# Side chains at the interface of a minibinder and a YdhG-like protein

The target was a YdhG-like domain-containing protein.

Target sequence: MVHVTLTERIPEVPRITTVDAYIAEYNGDIQERLKKLRKLILDCSPDITEKISWGMPTFVLRGNLVHFSAQKRHIGFHPAPSAIEAFTSRLSGYKYSKGTVQFPNDKPIPYDLVREMVQFRVLENTAKGKRTEVL

Starting binder sequence: MSLEEYAVAYMRALRRALELGLPRLARRILESTRDMLSSNYDNDEEIREMAYIFEMDLESIEEEIEEAERRQ

Predicted structure:
Amino acid sequence: MVHVTLTERIPEVPRITTVDAYIAEYNGDIQERLKKLRKLILDCSPDITEKISWGMPTFVLRGNLVHFSAQKRHIGFHPAPSAIEAFTSRLSGYKYSKGTVQFPNDKPIPYDLVREMVQFRVLENTAKGKRTEVL
Amino acid sequence: MSLEEYAVAYMRALRRALELGLPRLARRILESTRDMLSSNYDNDEEIREMAYIFEMDLESIEEEIEEAERRQ
């Protein structure tokens, strides 16, 4: 007898509410990659903040900026469709789609490319948003 | 629960089923997750962004399911 209650019940899983807690769930080389990505992203602007959205590290500057998530065999980097489109010529060695590129665990992450994509998104979000400064 | 909270929970349950060596259960969860995402694709832009990220994740997870099915 097949039981279908899973679709009607919320599985009991640990809640991850901080990027620190997310990264702490991994170890070894994967944890080091996640730490480097986090630092690299935050270093692109002092105005970037971080949270967990959609179960993954999410970075914010006048709206969502970039996300990343660890999967079994790769890290997914999600810099939005505009960045994927702008950098397509440099993504030919990776699997990518609308707003997402995958970095396999058995290949180096192209950190200089990631930094350029994040910097592109910082400029894009800054140009779209205006802050009202209070004296 | 919001749609986002349900989708995240399903993705976690899917990964757990694979960790437990249950590829048939994982495939059922994967199909339910795809149905949920496709049924809600016309929601706001933030939900659409979550959906296409998860759809790409599901492609990779399906490869894991196929490998697990071959080992059984």

Binding was never measured; all structures and outcomes described here are computed predictions.

## Helix 3 beside the target's Gln71 and Lys72

The first mutant had histidine in place of the binder's Asp57: predicted binding deteriorated versus the starting design. Aspartate had hydrogen-bonded to target Gln71, whereas histidine rested against it and bonded to target Ser69. The binder shifted, suggesting that the ring fitted awkwardly.

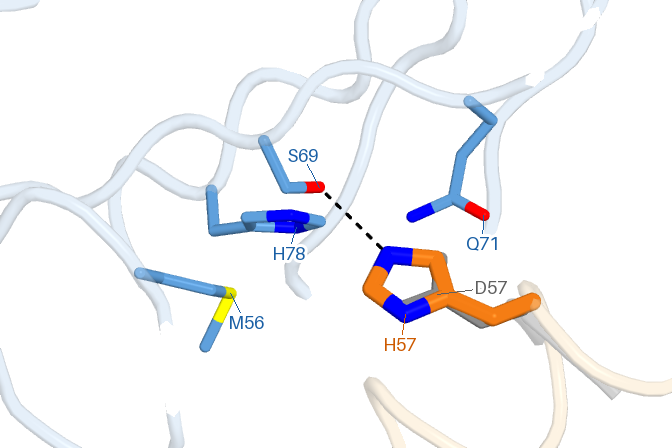
Histidine (orange) in place of binder Asp57 (gray), with target Met56, Ser69, Gln71 and His78 in blue. The close-ups each come from a single predicted structure, whose polar contacts are dashed; the text follows the consensus of the predictions, so the two can differ.

With glutamine in place of the binder's Glu64, predicted binding fell sharply. Glutamate had lain against target Lys72; glutamine found no lasting partner, and the binder moved. Negative charge probably suits this basic loop.

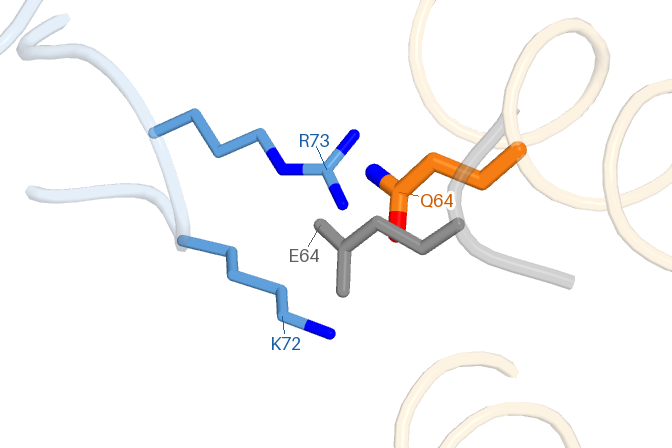
Glutamine in place of binder Glu64, with target Lys72 and Arg73.

## Helix 2 and the target's Leu6 and Arg9

With glutamate in place of its Ile29, the binder was predicted to bind far less tightly. Isoleucine had only grazed target Leu6, while glutamate pressed against it, perhaps putting a charge in unfavorably hydrophobic surroundings.

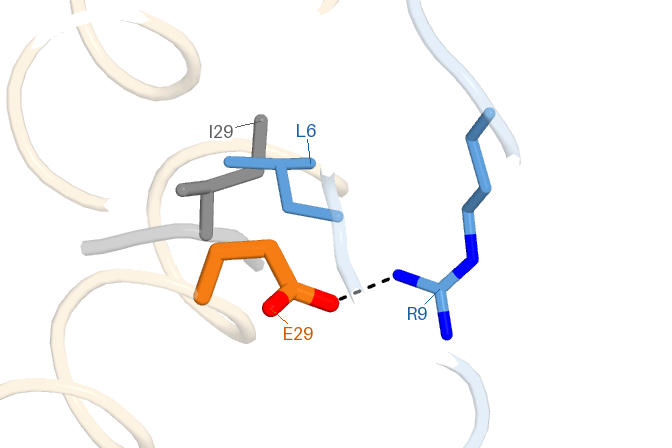
Glutamate in place of binder Ile29, with target Leu6 and Arg9.

A mutant with glutamate in place of binder Arg28, also built from the starting design, was predicted to be neither stronger nor weaker. Arginine had lacked a stable target contact, and glutamate formed a salt bridge with target Arg9. Such pairs often add little when water competes for both charges.

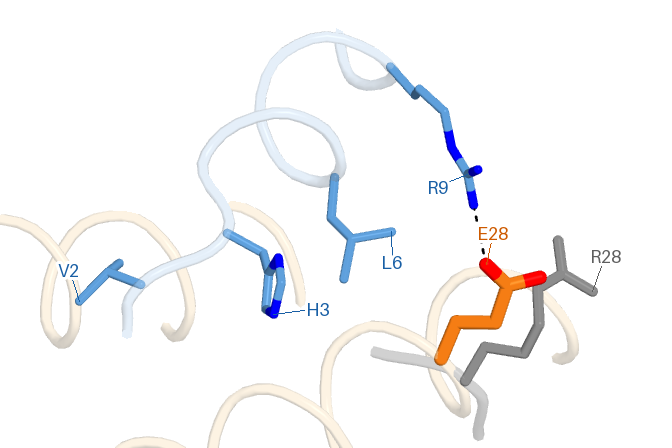
Glutamate in place of binder Arg28, with target Val2, His3, Leu6 and Arg9.

## Along the face of helix 3

The next mutant had tryptophan in place of both binder Glu46 and Tyr52, and tyrosine in place of Glu63: predicted binding deteriorated greatly. Position 46 still touched target Trp54, and Trp52 reached target His78 and Ala80, but position 63 lost its salt bridge to target Lys95. The binder shifted, and no single mutation could be blamed.

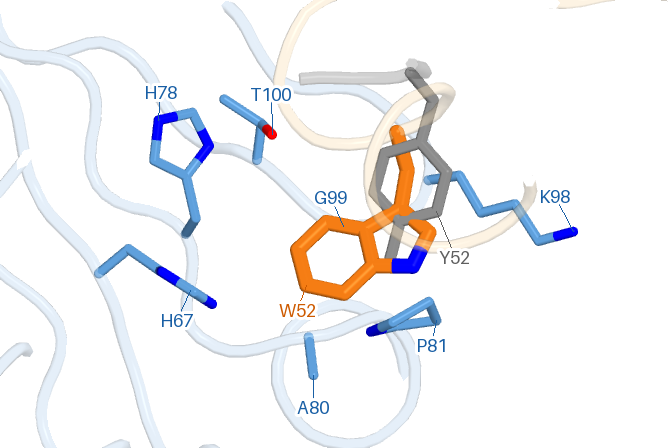
Tryptophan in place of binder Tyr52, with target His78, Ala80, Pro81, Lys98, Gly99 and Thr100.

With lysine in place of binder Glu46, tryptophan in place of Ile53 and threonine in place of Glu63, modelled binding fell steeply. Positions 46 and 53 left target Trp54, the new ring settled against target His67, His78 and Ala80, and the binder moved. Both triple mutants lost Glu63's salt bridge, though neither isolated its effect.

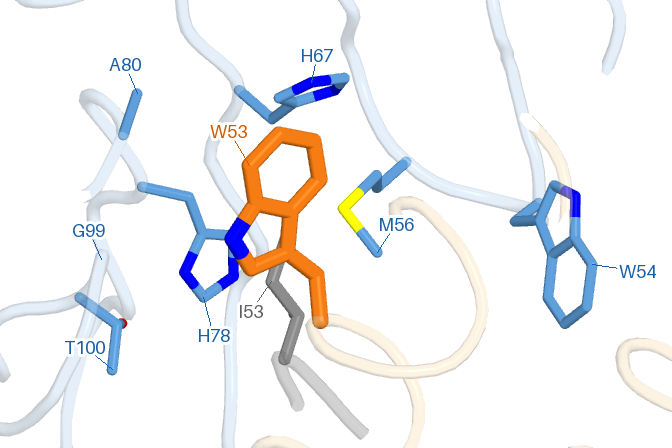
Tryptophan in place of binder Ile53, with target Trp54, His67, His78 and Ala80.

With valine in place of its Ser60, the binder was expected to bind less tightly. A hydrogen bond to target Gln102 gave way to contact with target His74, and binder Glu59 lost its salt bridge to target Lys95. The new packing apparently did not cover these losses.

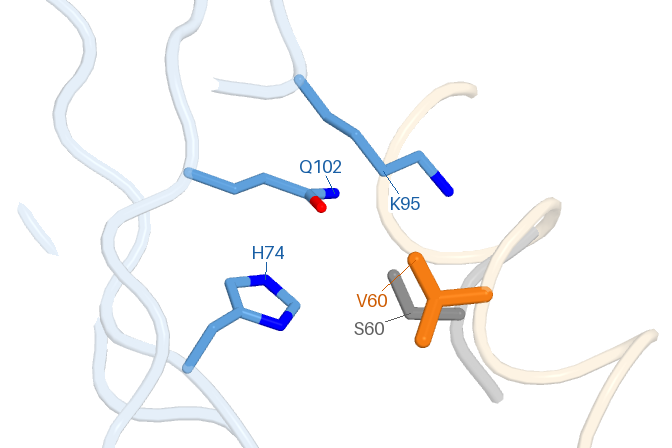
Valine in place of binder Ser60, with target His74, Lys95 and Gln102.

A mutant with isoleucine in place of binder Asp57 was built from the starting design and predicted to be the stronger binder. Packing against target Gln71 replaced the hydrogen bond to it. Given histidine's result, this site seemed to prefer an aliphatic side chain, which is cheaper to bury than a polar one. This became the best design so far.

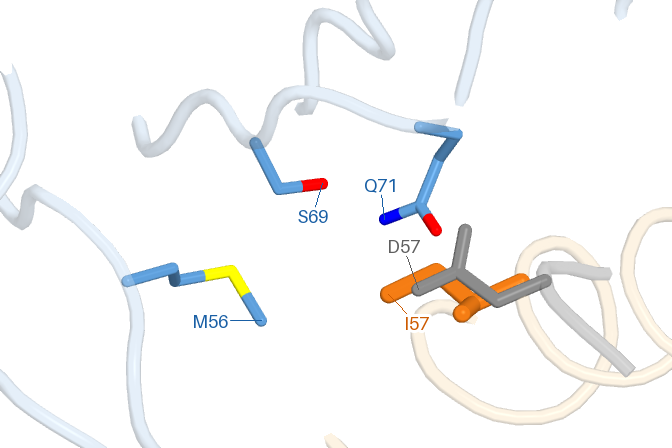
Isoleucine in place of binder Asp57, with target Met56, Ser69 and Gln71.

## Around the target's Trp54

Keeping Ile57, the next mutant had glutamine in place of binder Met50: predicted binding deteriorated severely. From helix 3, methionine had nestled against target Trp54 and His67. Glutamine added a hydrogen bond to the tryptophan but left the histidine, suggesting that nonpolar packing mattered more.

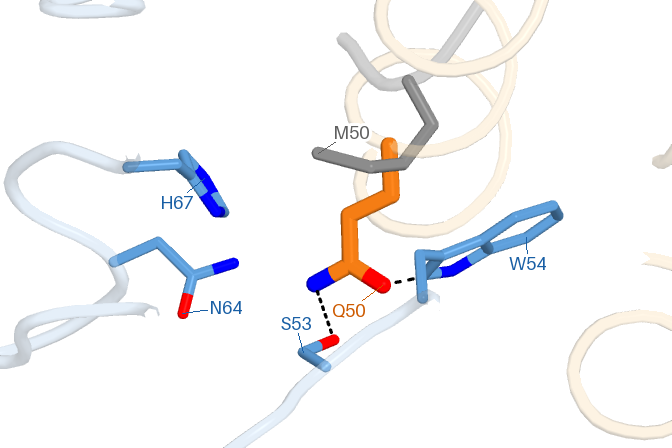
Glutamine in place of binder Met50, with target Ser53, Trp54, Asn64 and His67.

With glutamine in place of binder Phe54, one turn along, computed binding stayed level. Glutamine preserved the contact with target Trp54 and hydrogen-bonded to its backbone, possibly compensating for the missing ring. The mutation was not kept.

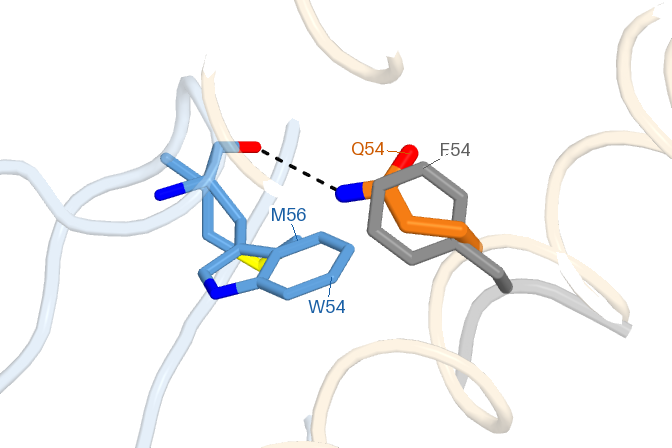
Glutamine in place of binder Phe54, with target Trp54 and Met56.

## Helices 1 and 3 against the target's loops

With glutamine in place of Glu5 on helix 1, the binder was predicted to bind about as tightly as the best design so far. A salt bridge to target Arg15 disappeared, so it had probably contributed little. Glu5 was retained.

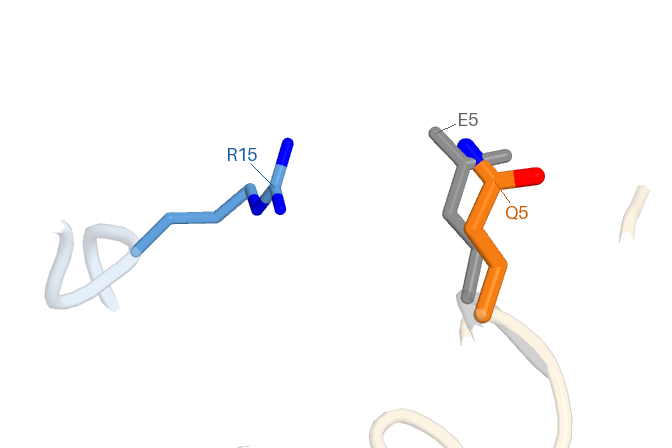
Glutamine in place of binder Glu5, with target Arg15.

Another mutant had glutamine in place of binder Met1, arginine in place of Ala13 and leucine in place of Ile57. It was predicted to be neither stronger nor weaker, and was set aside. Position 1 lost a glancing contact with target Arg15, while Arg13 gained packing against target Ile10 and a salt bridge to target Glu12. Leucine met target Gln71 as isoleucine had, consistent with an aliphatic preference.

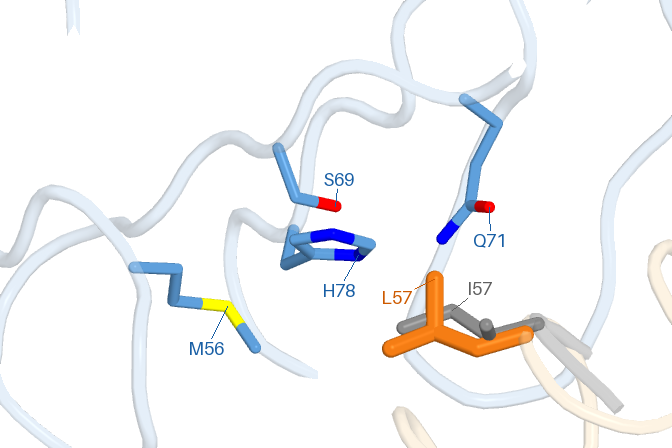
Leucine in place of binder Ile57, with target Met56, Ser69, Gln71 and His78.

Next came asparagine in place of binder Glu49 and aspartate in place of both Met56 and Glu64, all on helix 3: predicted binding improved. Position 49 went from brushing target Asn64 to lying against target Pro81. Position 56 traded broad packing along the target's Lys95 loop for hydrogen bonds to target Ser97 and Thr100, whose hydroxyls suit a carboxylate. Position 64 stayed acidic, leaving target Lys72 for a salt bridge with neighboring Arg73. Their contributions could not be separated, and all three joined Ile57 in the best design so far.

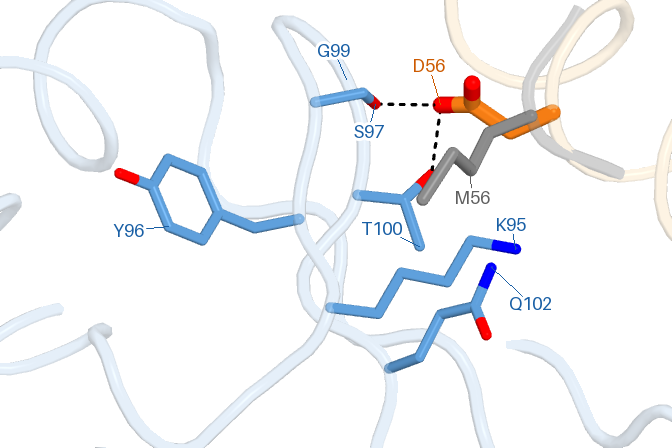
Aspartate in place of binder Met56, with target Lys95, Tyr96, Ser97, Thr100 and Gln102.

## The center and edges of the interface

With threonine in place of binder Ser2, isoleucine in place of Arg12 and glutamine in place of Met50, predicted binding fell. Position 2 remained without a partner. Ile12 still touched target Val13 but lacked arginine's hydrogen bond to the backbone of target Pro14. Gln50 stayed against target Trp54 and hydrogen-bonded to target His67, but lost target Met56.

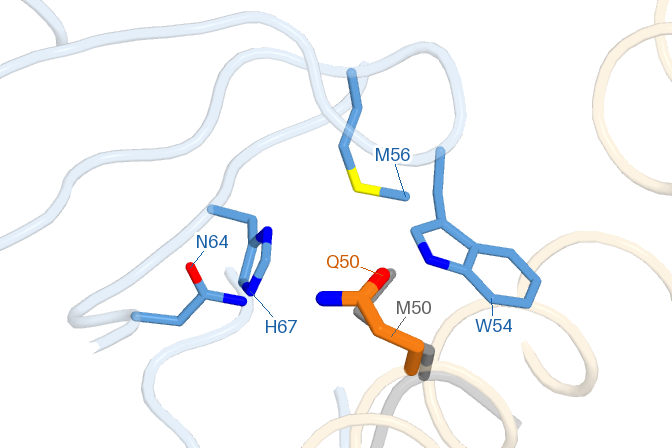
Glutamine in place of binder Met50, with target Trp54, Met56, Asn64 and His67.

With only threonine in place of its Ser2, the binder was expected to bind about as tightly as the best design so far. Neither residue engaged the target steadily from this terminal loop, so the preceding decline probably came from the other mutations. Serine stayed.

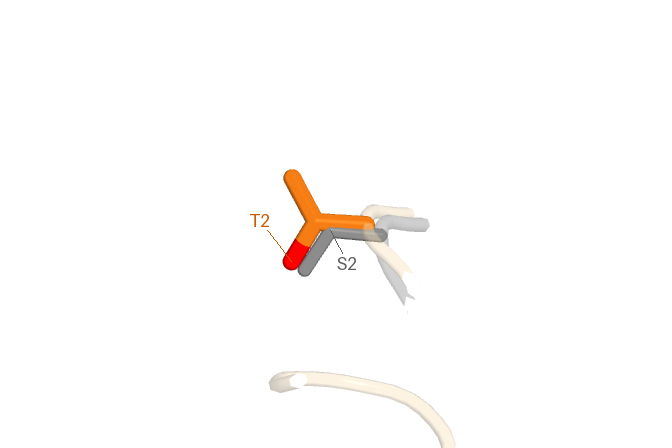
Threonine in place of binder Ser2, with no target residue near enough to draw.

A mutant with only glutamine in place of binder Met50, built from the same design, was predicted to be much the weaker binder. Methionine had fitted against target Trp54, Met56 and His67, whereas glutamine merely skimmed the site, again suggesting a need for nonpolar packing. Its hydrogen bond to target His67 in the triple mutant may have softened the loss there.

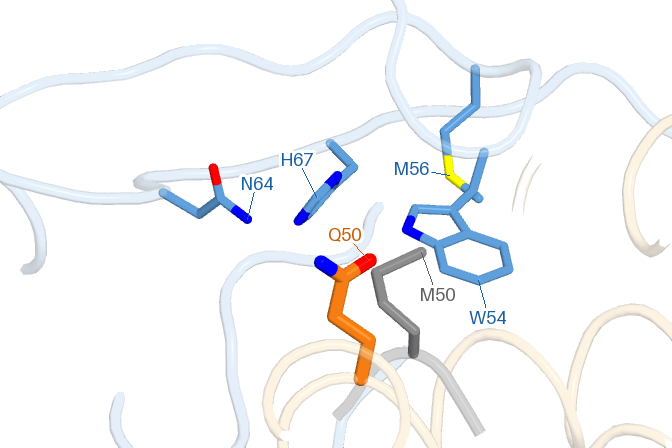
Glutamine in place of binder Met50, beside target Trp54, Met56, Asn64 and His67.

Alanine was tried in place of binder Asp35, on helix 2: predicted binding held steady. Neither side chain made a lasting target contact, which likely explains the result, and aspartate was kept.

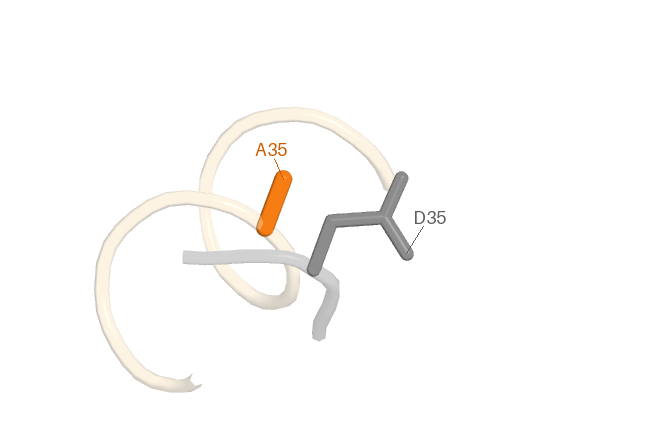
Alanine in place of binder Asp35, with no target residue near enough to draw.

## The whole interface

The best design overall carried Asn49, Asp56, Ile57 and Asp64. It was predicted to bind better than the starting design, with a confidently modelled interface.

Final binder sequence: MSLEEYAVAYMRALRRALELGLPRLARRILESTRDMLSSNYDNDEEIRNMAYIFEDILESIEEDIEEAERRQ

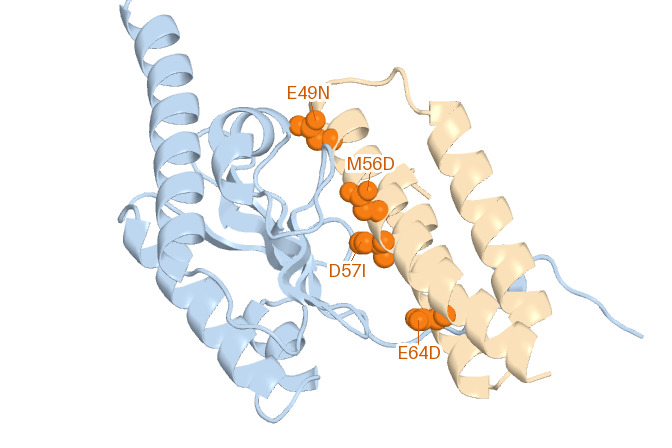
The final complex, with the target pale blue, the binder pale orange and side chains that differ from the start as orange spheres.

The predictions favor a binder that surrounds target Trp54 with helices 1 and 3, keeping nonpolar Met50 and Ile53 against target Met56 and His67. They also favor an aliphatic residue at binder position 57, serine over valine at 60, and an acid at 64 facing target Lys72 and Arg73. Binder Asn49 and Asp56 have support only in combination with Asp64, while position 54 tolerates glutamine.

The predictions argue against glutamine at binder positions 50 and 64, histidine at 57 and glutamate at 29. Less certainly, they discourage tryptophan at 52 or 53 and the removal of Glu63. Additional salt bridges from helices 1 and 2 brought no predicted gain.